# Side-chain swaps in a minibinder against an Agenet domain-containing protein

The target was an Agenet domain-containing protein from Pentapetalae.

Target sequence: MAFHSKHSFQRGDQVEVSSNMEGFLGSFWKATIVANMGSNYVVEYEDLLEEHDESTLLRETVRANQVRPRPPGVVPSRFSNNDKVDAFYRDGWWVGKISGSEGSDKYHVFFETTGEEIAYPISELRFHLDWRNGKWVSPKNSSKKRRRGVHELVSQEE

Starting binder sequence: MSFREEVEELLDEVIYMLEERGNSYVGVKVLRRFAKELIATGSSEEIELFFELVDERLSGISDPALPRTIIAVRKRGEEKREELRREQ

Computed backbone of the complex, before any changes:
């Protein structure tokens, strides 16, 4: 049987799930694919437990567009103000924006959803990337400011 | 098992998930699910009591999703209570 190119995930693939639950927009959660059901996947979360059974990892059926690979493990050396980032908090990644720094290894992150500004060590931060059409891209500026075409340079096919 | 006792038991579970397990996702999901079911089928008095207990028990908890979830379900609860008043 000839091999066919796939854009889908298979059982055992390590992924992140983008939550669409109200209050959780802009969060990403580590998971593993349990089953591919076409337009949906069954996933098992790595760090979340079932409501009524603390010995069992939480499983959910999610839409395919909520699932992405784990982002590249690029370690940032620093951030600039207004960089879009994800901050790690309670086993999930939460989208925010750099709003300041403290010394060389701590940054303030502003969260539009709560209006809070919280300090994080750089080890708990990552650049926010979007997964689009099989490629990692930098988010477009939401303002009219221009950035060099970084989103065209990131490729997952490698 | 009265309605108040049912809500107190729910909130104990939510607090345990948020503070002792640090599990924002499941704790908030459980709260949201209960609230939506209550709003769909509950009386104006039950909805009012539920949010009184939520305010009493959860107001001091720091969590990234909890405040937005409470705001959204409260808005729906107030809309349902207004609907129930008009039907009387």
């Amino acid at each position: 049987m000839a091999f066919h190119s796939k854009h889908s995930f298979q059982r055992g693939d390590q992924v992140e799930v983008s939550s669409n639950m109200e209050g959780f927009l802009g969060s990403f959660w580590k998971a593993t694919i349990v089953a591919n059901m076409g337009s949906n996947y069954v996933v098992e979360y790595e760090d979340l437990l079932e409501e009524h059974d603390e010995s069992t990892l939480l499983r959910e059926t999610v839409r395919a567009n909520q699932v992405r690979p784990r982002p590249p493990g690029v370690v940032p050396s620093r951030f600039s103000n207004n960089d879009k980032v994800d901050a790690f908090y309670r086993d999930g990644w939460w989208v925010g924006k750099i709003s300041g720094s403290e010394g060389s290894d701590k940054y303030h992150v502003f969260f539009e959803t709560t209006g809070e500004e919280i300090a994080y060590p750089i080890s708990e931060l990552r650049f926010h990337l979007d997964w689009r059409n099989g490629k990692w891209v930098s988010p477009k500026n939401s303002s009219k400011k221009r950035r060099r075409g970084v989103h065209e340079l990131v490729s997952q096919e490698e | 098992m009265s309605f108040r006792e049912e809500v107190e038991e729910l909130l104990d579970e939510v607090i345990y998930m948020l503070e002792e397990r640090g599990n924002s996702y499941v704790g908030v999901k459980v709260l949201r699910r209960f609230a939506k079911e209550l709003i769909a089928t509950g009386s104006s008095e039950e909805i009012e009591l539920f949010f009184e207990l939520v305010d009493e028990r959860l107001s001091g908890i720091s969590d990234p999703a909890l405040p937005r979830t409470i705001i959204a379900v409260r808005k729906r609860g107030e809309e349902k209570r207004e609907e129930l008043r008009r039907e009387q």

All structures and effects on binding described here were predicted by computer, and none was measured.

## Helix 4, helix 1 and the loop that follows it

The first variant, A65D in binder helix 4, was predicted to be damaging. A65 had rested against target F24 and W94, and with aspartate there the binder could no longer be placed on the target with confidence. The likely reason is that a methyl group fits against two aromatic rings, whereas a carboxylate must shed water without gaining a charged partner. The starting design remained the current lead.

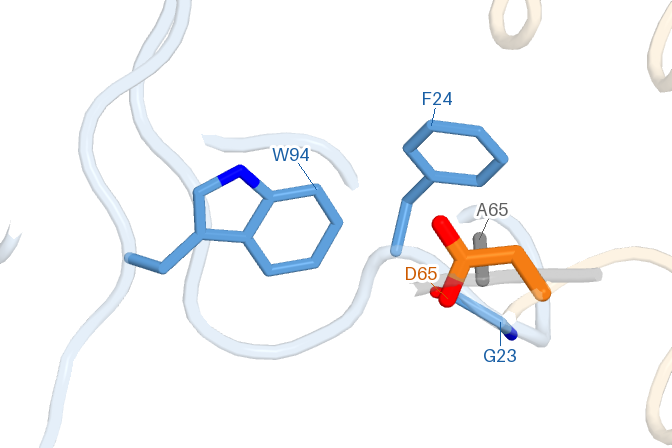
Binder A65D beside target G23, F24 and W94, with the old side chain in gray, the new one in orange and target residues in blue. Dashes in these pictures mark polar contacts in a single prediction; the text counts only contacts that most of the models share.

Y16N, in helix 1, was predicted to be tolerated but offered no gain, so it was not kept. The tyrosine had made a hydrogen bond to target E54, while the shorter asparagine found no lasting partner. That bond seemed dispensable, perhaps because binder R21 already formed a salt bridge with the same glutamate.

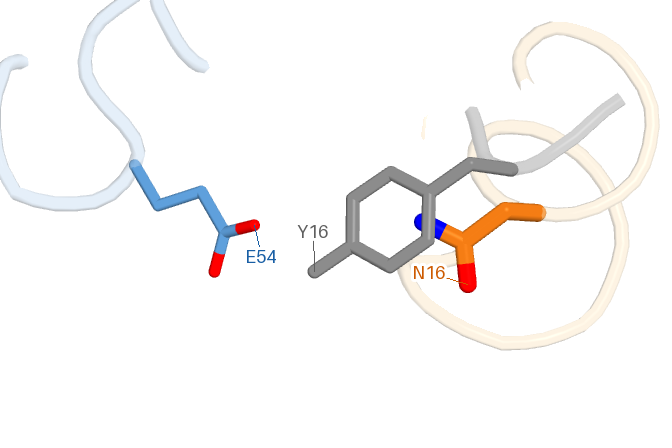
Binder Y16N near target E54.

In the loop after helix 1, G22Y left predicted binding about where it was. Glycine had only grazed target R90 and D91, and the tyrosine lay against R90. Aromatic rings often pair well with arginine, but the added contact brought no evident benefit here, and the swap was dropped.

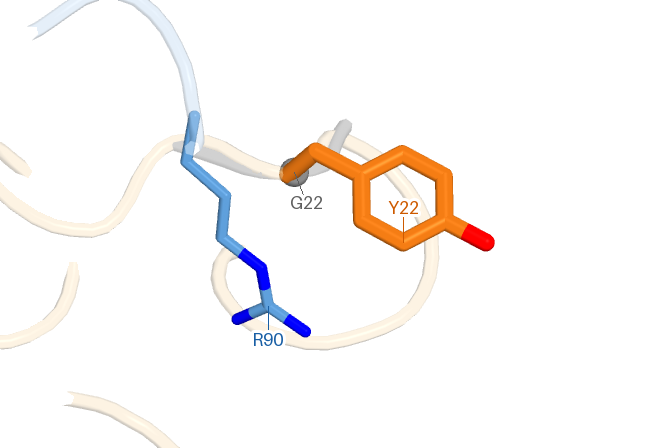
Binder G22Y next to target R90.

Back in helix 4, R76Y was predicted to be neutral. It removed a salt bridge with target E22 and put no steady contact in its place. Salt bridges open to water often contribute little, which may have been the case here. The current lead kept R76.

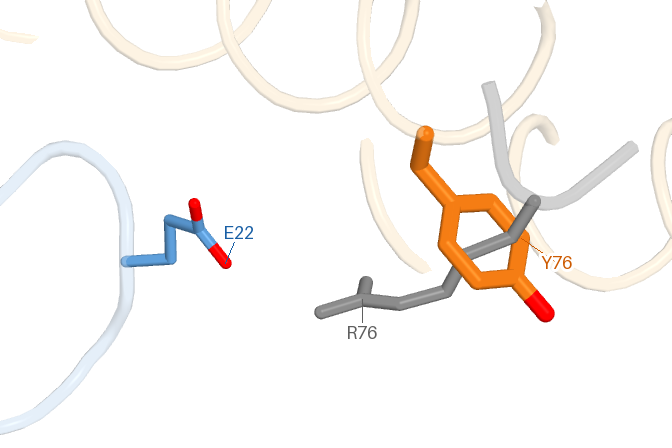
Binder R76Y and target E22.

R68M, in the same helix, made no appreciable difference to the prediction and was also left out. Arginine had leaned on target G23 and T113, both of which methionine only brushed. Neither the positive charge nor the closer packing appeared essential.

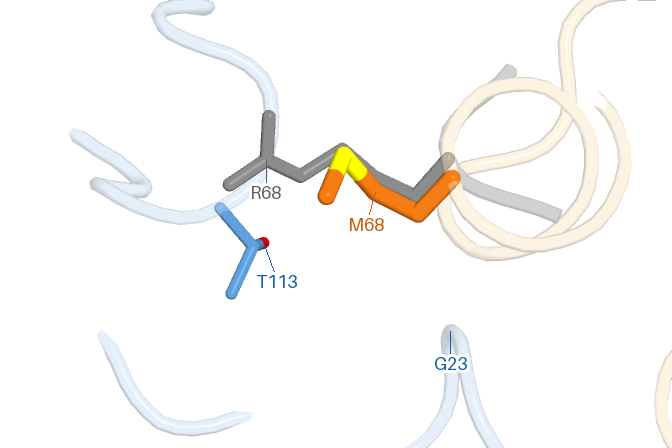
Binder R68M with target G23 and T113.

## Helix 2 and its neighbours

S24I+R33Y, a pair of swaps in helix 2, was predicted to destabilize the complex and was discarded. Binder S24 had made slight contact with target F24, and binder R33 had formed a salt bridge with target E51. The variant gave no reliable bound arrangement from which to read new contacts. A branched isoleucine may have crowded the interface, or the lost charge pair may have mattered, but neither swap was tried alone.

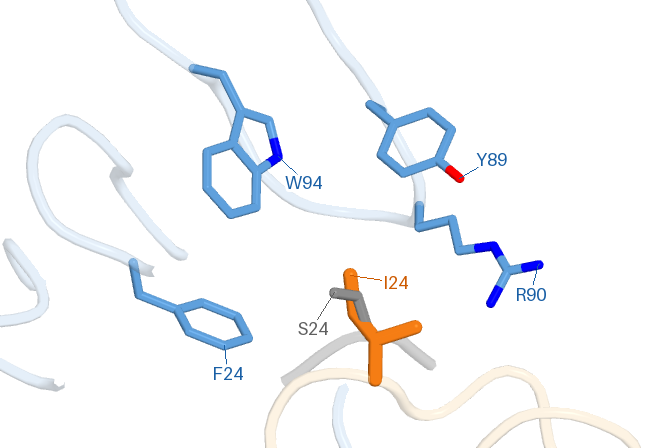
Binder S24I among target F24, Y89, R90 and W94.

The V28L variant was predicted to bind about as well as the current lead. Leucine sat against target F24 as valine had, while elsewhere binder P64 lost its contact with target W94. The position apparently accepted a slightly larger aliphatic side chain without rewarding it, and valine stayed.

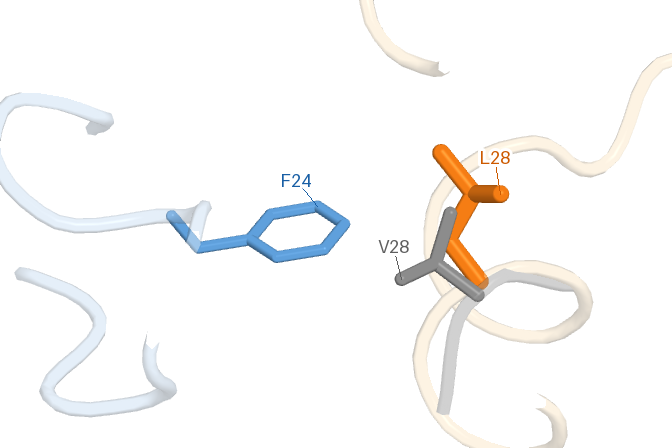
Binder V28L beside target F24.

In helix 1, E13Y was predicted to be tolerated, with no advantage. Binder E13 had been close to target E51, an acid facing an acid, and the neutral tyrosine made only glancing contact with that residue. Removing a repulsion might be expected to help, so this one was probably weak. The swap was not carried forward.

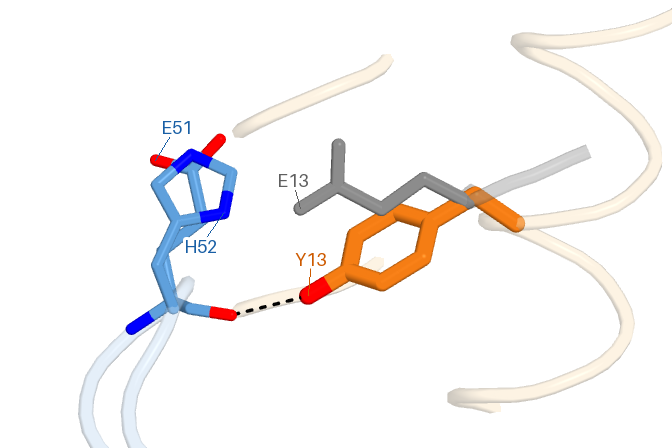
Binder E13Y near target E51 and H52.

Predicted binding was also essentially unchanged by R32V in helix 2. The long arginine side chain had lain against target M21, whereas valine lost that contact and scarcely reached target E22. This suggested that the interface depended little on R32. The starting design was still the current lead.

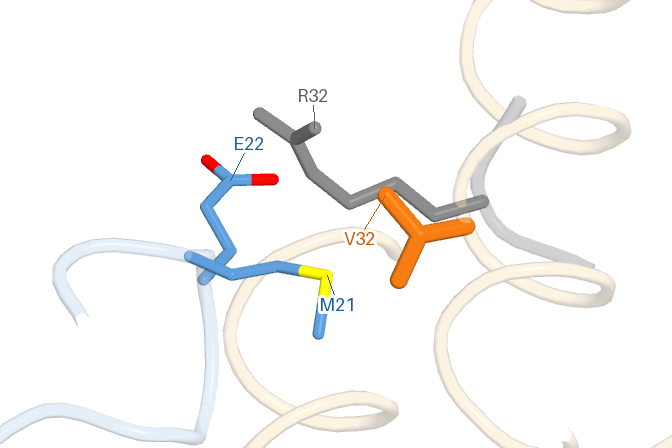
Binder R32V with target M21 and E22.

The next variant, G22K+R32H, was predicted to bind more tightly and became the current lead. In the loop, binder K22 lay against target R90, which glycine had hardly reached, although this brought two positive charges together. In helix 2, binder H32 rested on target E22, where arginine had rested on target M21.

The hydrocarbon part of the lysine may have supplied useful packing, and the compact, polar histidine may have suited the glutamate. The contacts did not settle the matter, since tyrosine at position 22 had also met R90 without benefit. Neither swap was tested separately, so the credit belonged to the pair.

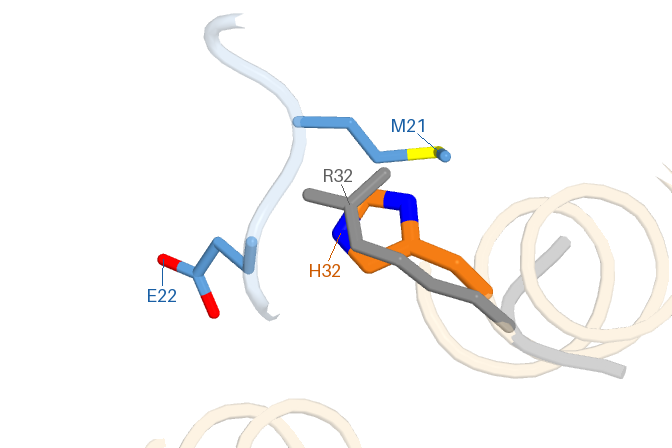
Binder R32H with target M21 and E22.

## The loop before helix 4 and the surface facing target E51

Added to this lead, S62W was predicted to be neutral. The loop serine had only skimmed target Y89 and R90. Tryptophan settled against target Y89 and I118 and made a hydrogen bond to target E116. These additions looked favorable, and the contacts alone did not explain the lack of gain. Serine was retained.

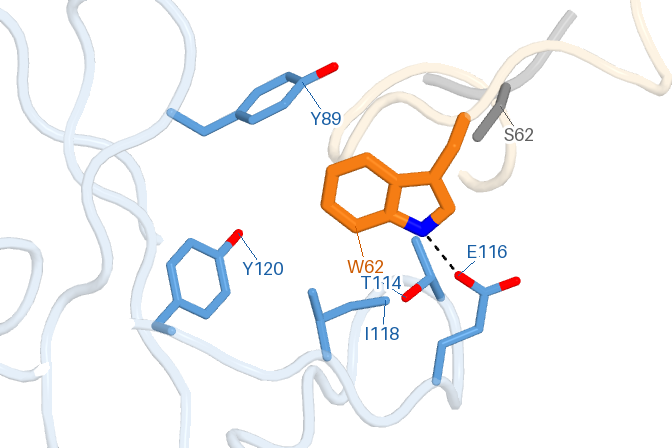
Binder S62W among target Y89, T114, E116, I118 and Y120.

M17I, in helix 1, was predicted neither to stabilize nor to destabilize the complex, and it was set aside. In the current lead, methionine had reached target E51, while the shorter, branched isoleucine held no consistent contact. Elsewhere, binder R68 gained a hydrogen bond to the backbone of target L25. The two changes may have offset each other, or both may have been minor.

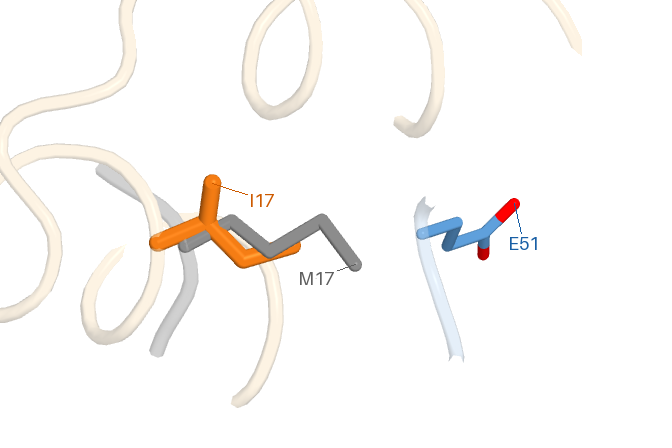
Binder M17I near target E51.

With the charge reversal E13K, predicted binding stayed about the same. Lysine turned the like-charge pairing with target E51 into a salt bridge, and binder S24 picked up a contact with target R90. Together with E13Y, this suggested that charge at position 13 mattered little, possibly because water screened it. The current lead kept its glutamate.

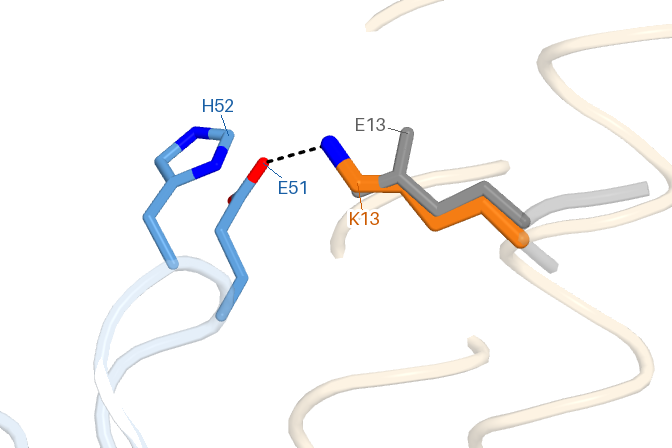
Binder E13K near target E51 and H52.

P64L, in the loop just before helix 4, was predicted to stabilize the complex and was carried forward. Proline had sat against target Y89 and W94. Leucine kept both contacts and added a hydrogen bond from its backbone to Y89, while binder S24 came to rest on target R90.

Replacing proline frees a backbone NH and loosens the local geometry, which may have allowed the new bond. Leucine also offers a larger, more adaptable nonpolar surface to aromatic rings. The S24 contact was a less likely explanation, because it had also appeared with E13K.

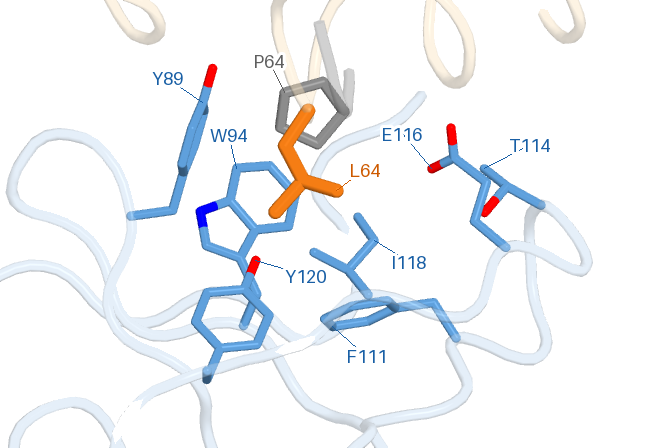
Binder P64L with target Y89, W94, F111 and nearby residues.

On that background, V30A in helix 2 was predicted to be advantageous and joined the current lead. Valine had pressed against target E51, which alanine only just touched. Elsewhere, binder Y25 gained packing with target Y45, binder T69 met target M21, and binder R68 formed a hydrogen bond to the backbone of target T113. In exchange, binder S24 and R68 lost their packing with target R90 and G23, respectively, and binder H32 lost a hydrogen bond to target E22.

One reading is that trimming a nonpolar group beside a carboxylate let the binder seat itself a little differently. With so many contacts shifting, the gain could not be assigned to any one of them.

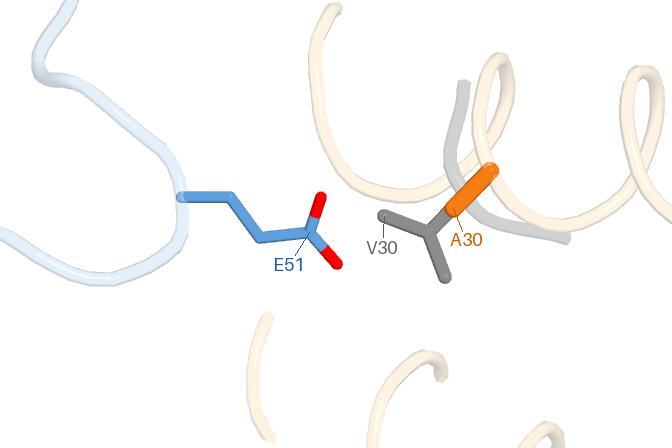
Binder V30A beside target E51.

## The interface as a whole

The best design overall carried G22K+V30A+R32H+P64L. It was predicted to bind far more tightly than the starting design, and its interface was modelled with confidence.

Final binder sequence: MSFREEVEELLDEVIYMLEERKNSYVGVKALHRFAKELIATGSSEEIELFFELVDERLSGISDLALPRTIIAVRKRGEEKREELRREQ

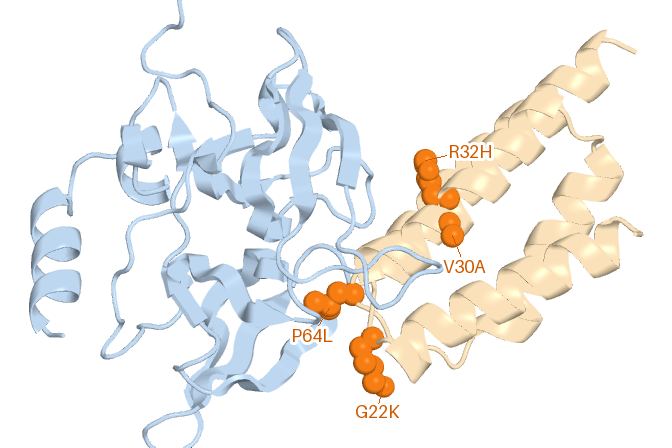
The final complex, with the target in pale blue, the binder in pale orange and the side chains changed by G22K+V30A+R32H+P64L as orange spheres.

The predictions favored nonpolar side chains against the target's aromatic residues: leucine at binder position 64 against Y89, W94 and F111, alanine at 65 against F24 and W94, and valine or leucine at 28 against F24. Binder Y25 looked like a central anchor, lying among target F24, W29, Y45, L48 and L58 and hydrogen bonding to Y45 and E60, though it was never swapped.

Around that core, binder R21, K29, R33 and D63 formed salt bridges with target E54, E60, E51 and R90, respectively, but none was tested alone. The predictions also favored a small residue at binder position 30, and lysine at 22 together with histidine at 32. Positions 13, 16, 17, 62, 68 and 76 were indifferent to the swaps tried, even when a salt bridge or hydrogen bond came or went. The changes the predictions argued against were an acidic side chain at position 65 and the combination S24I+R33Y.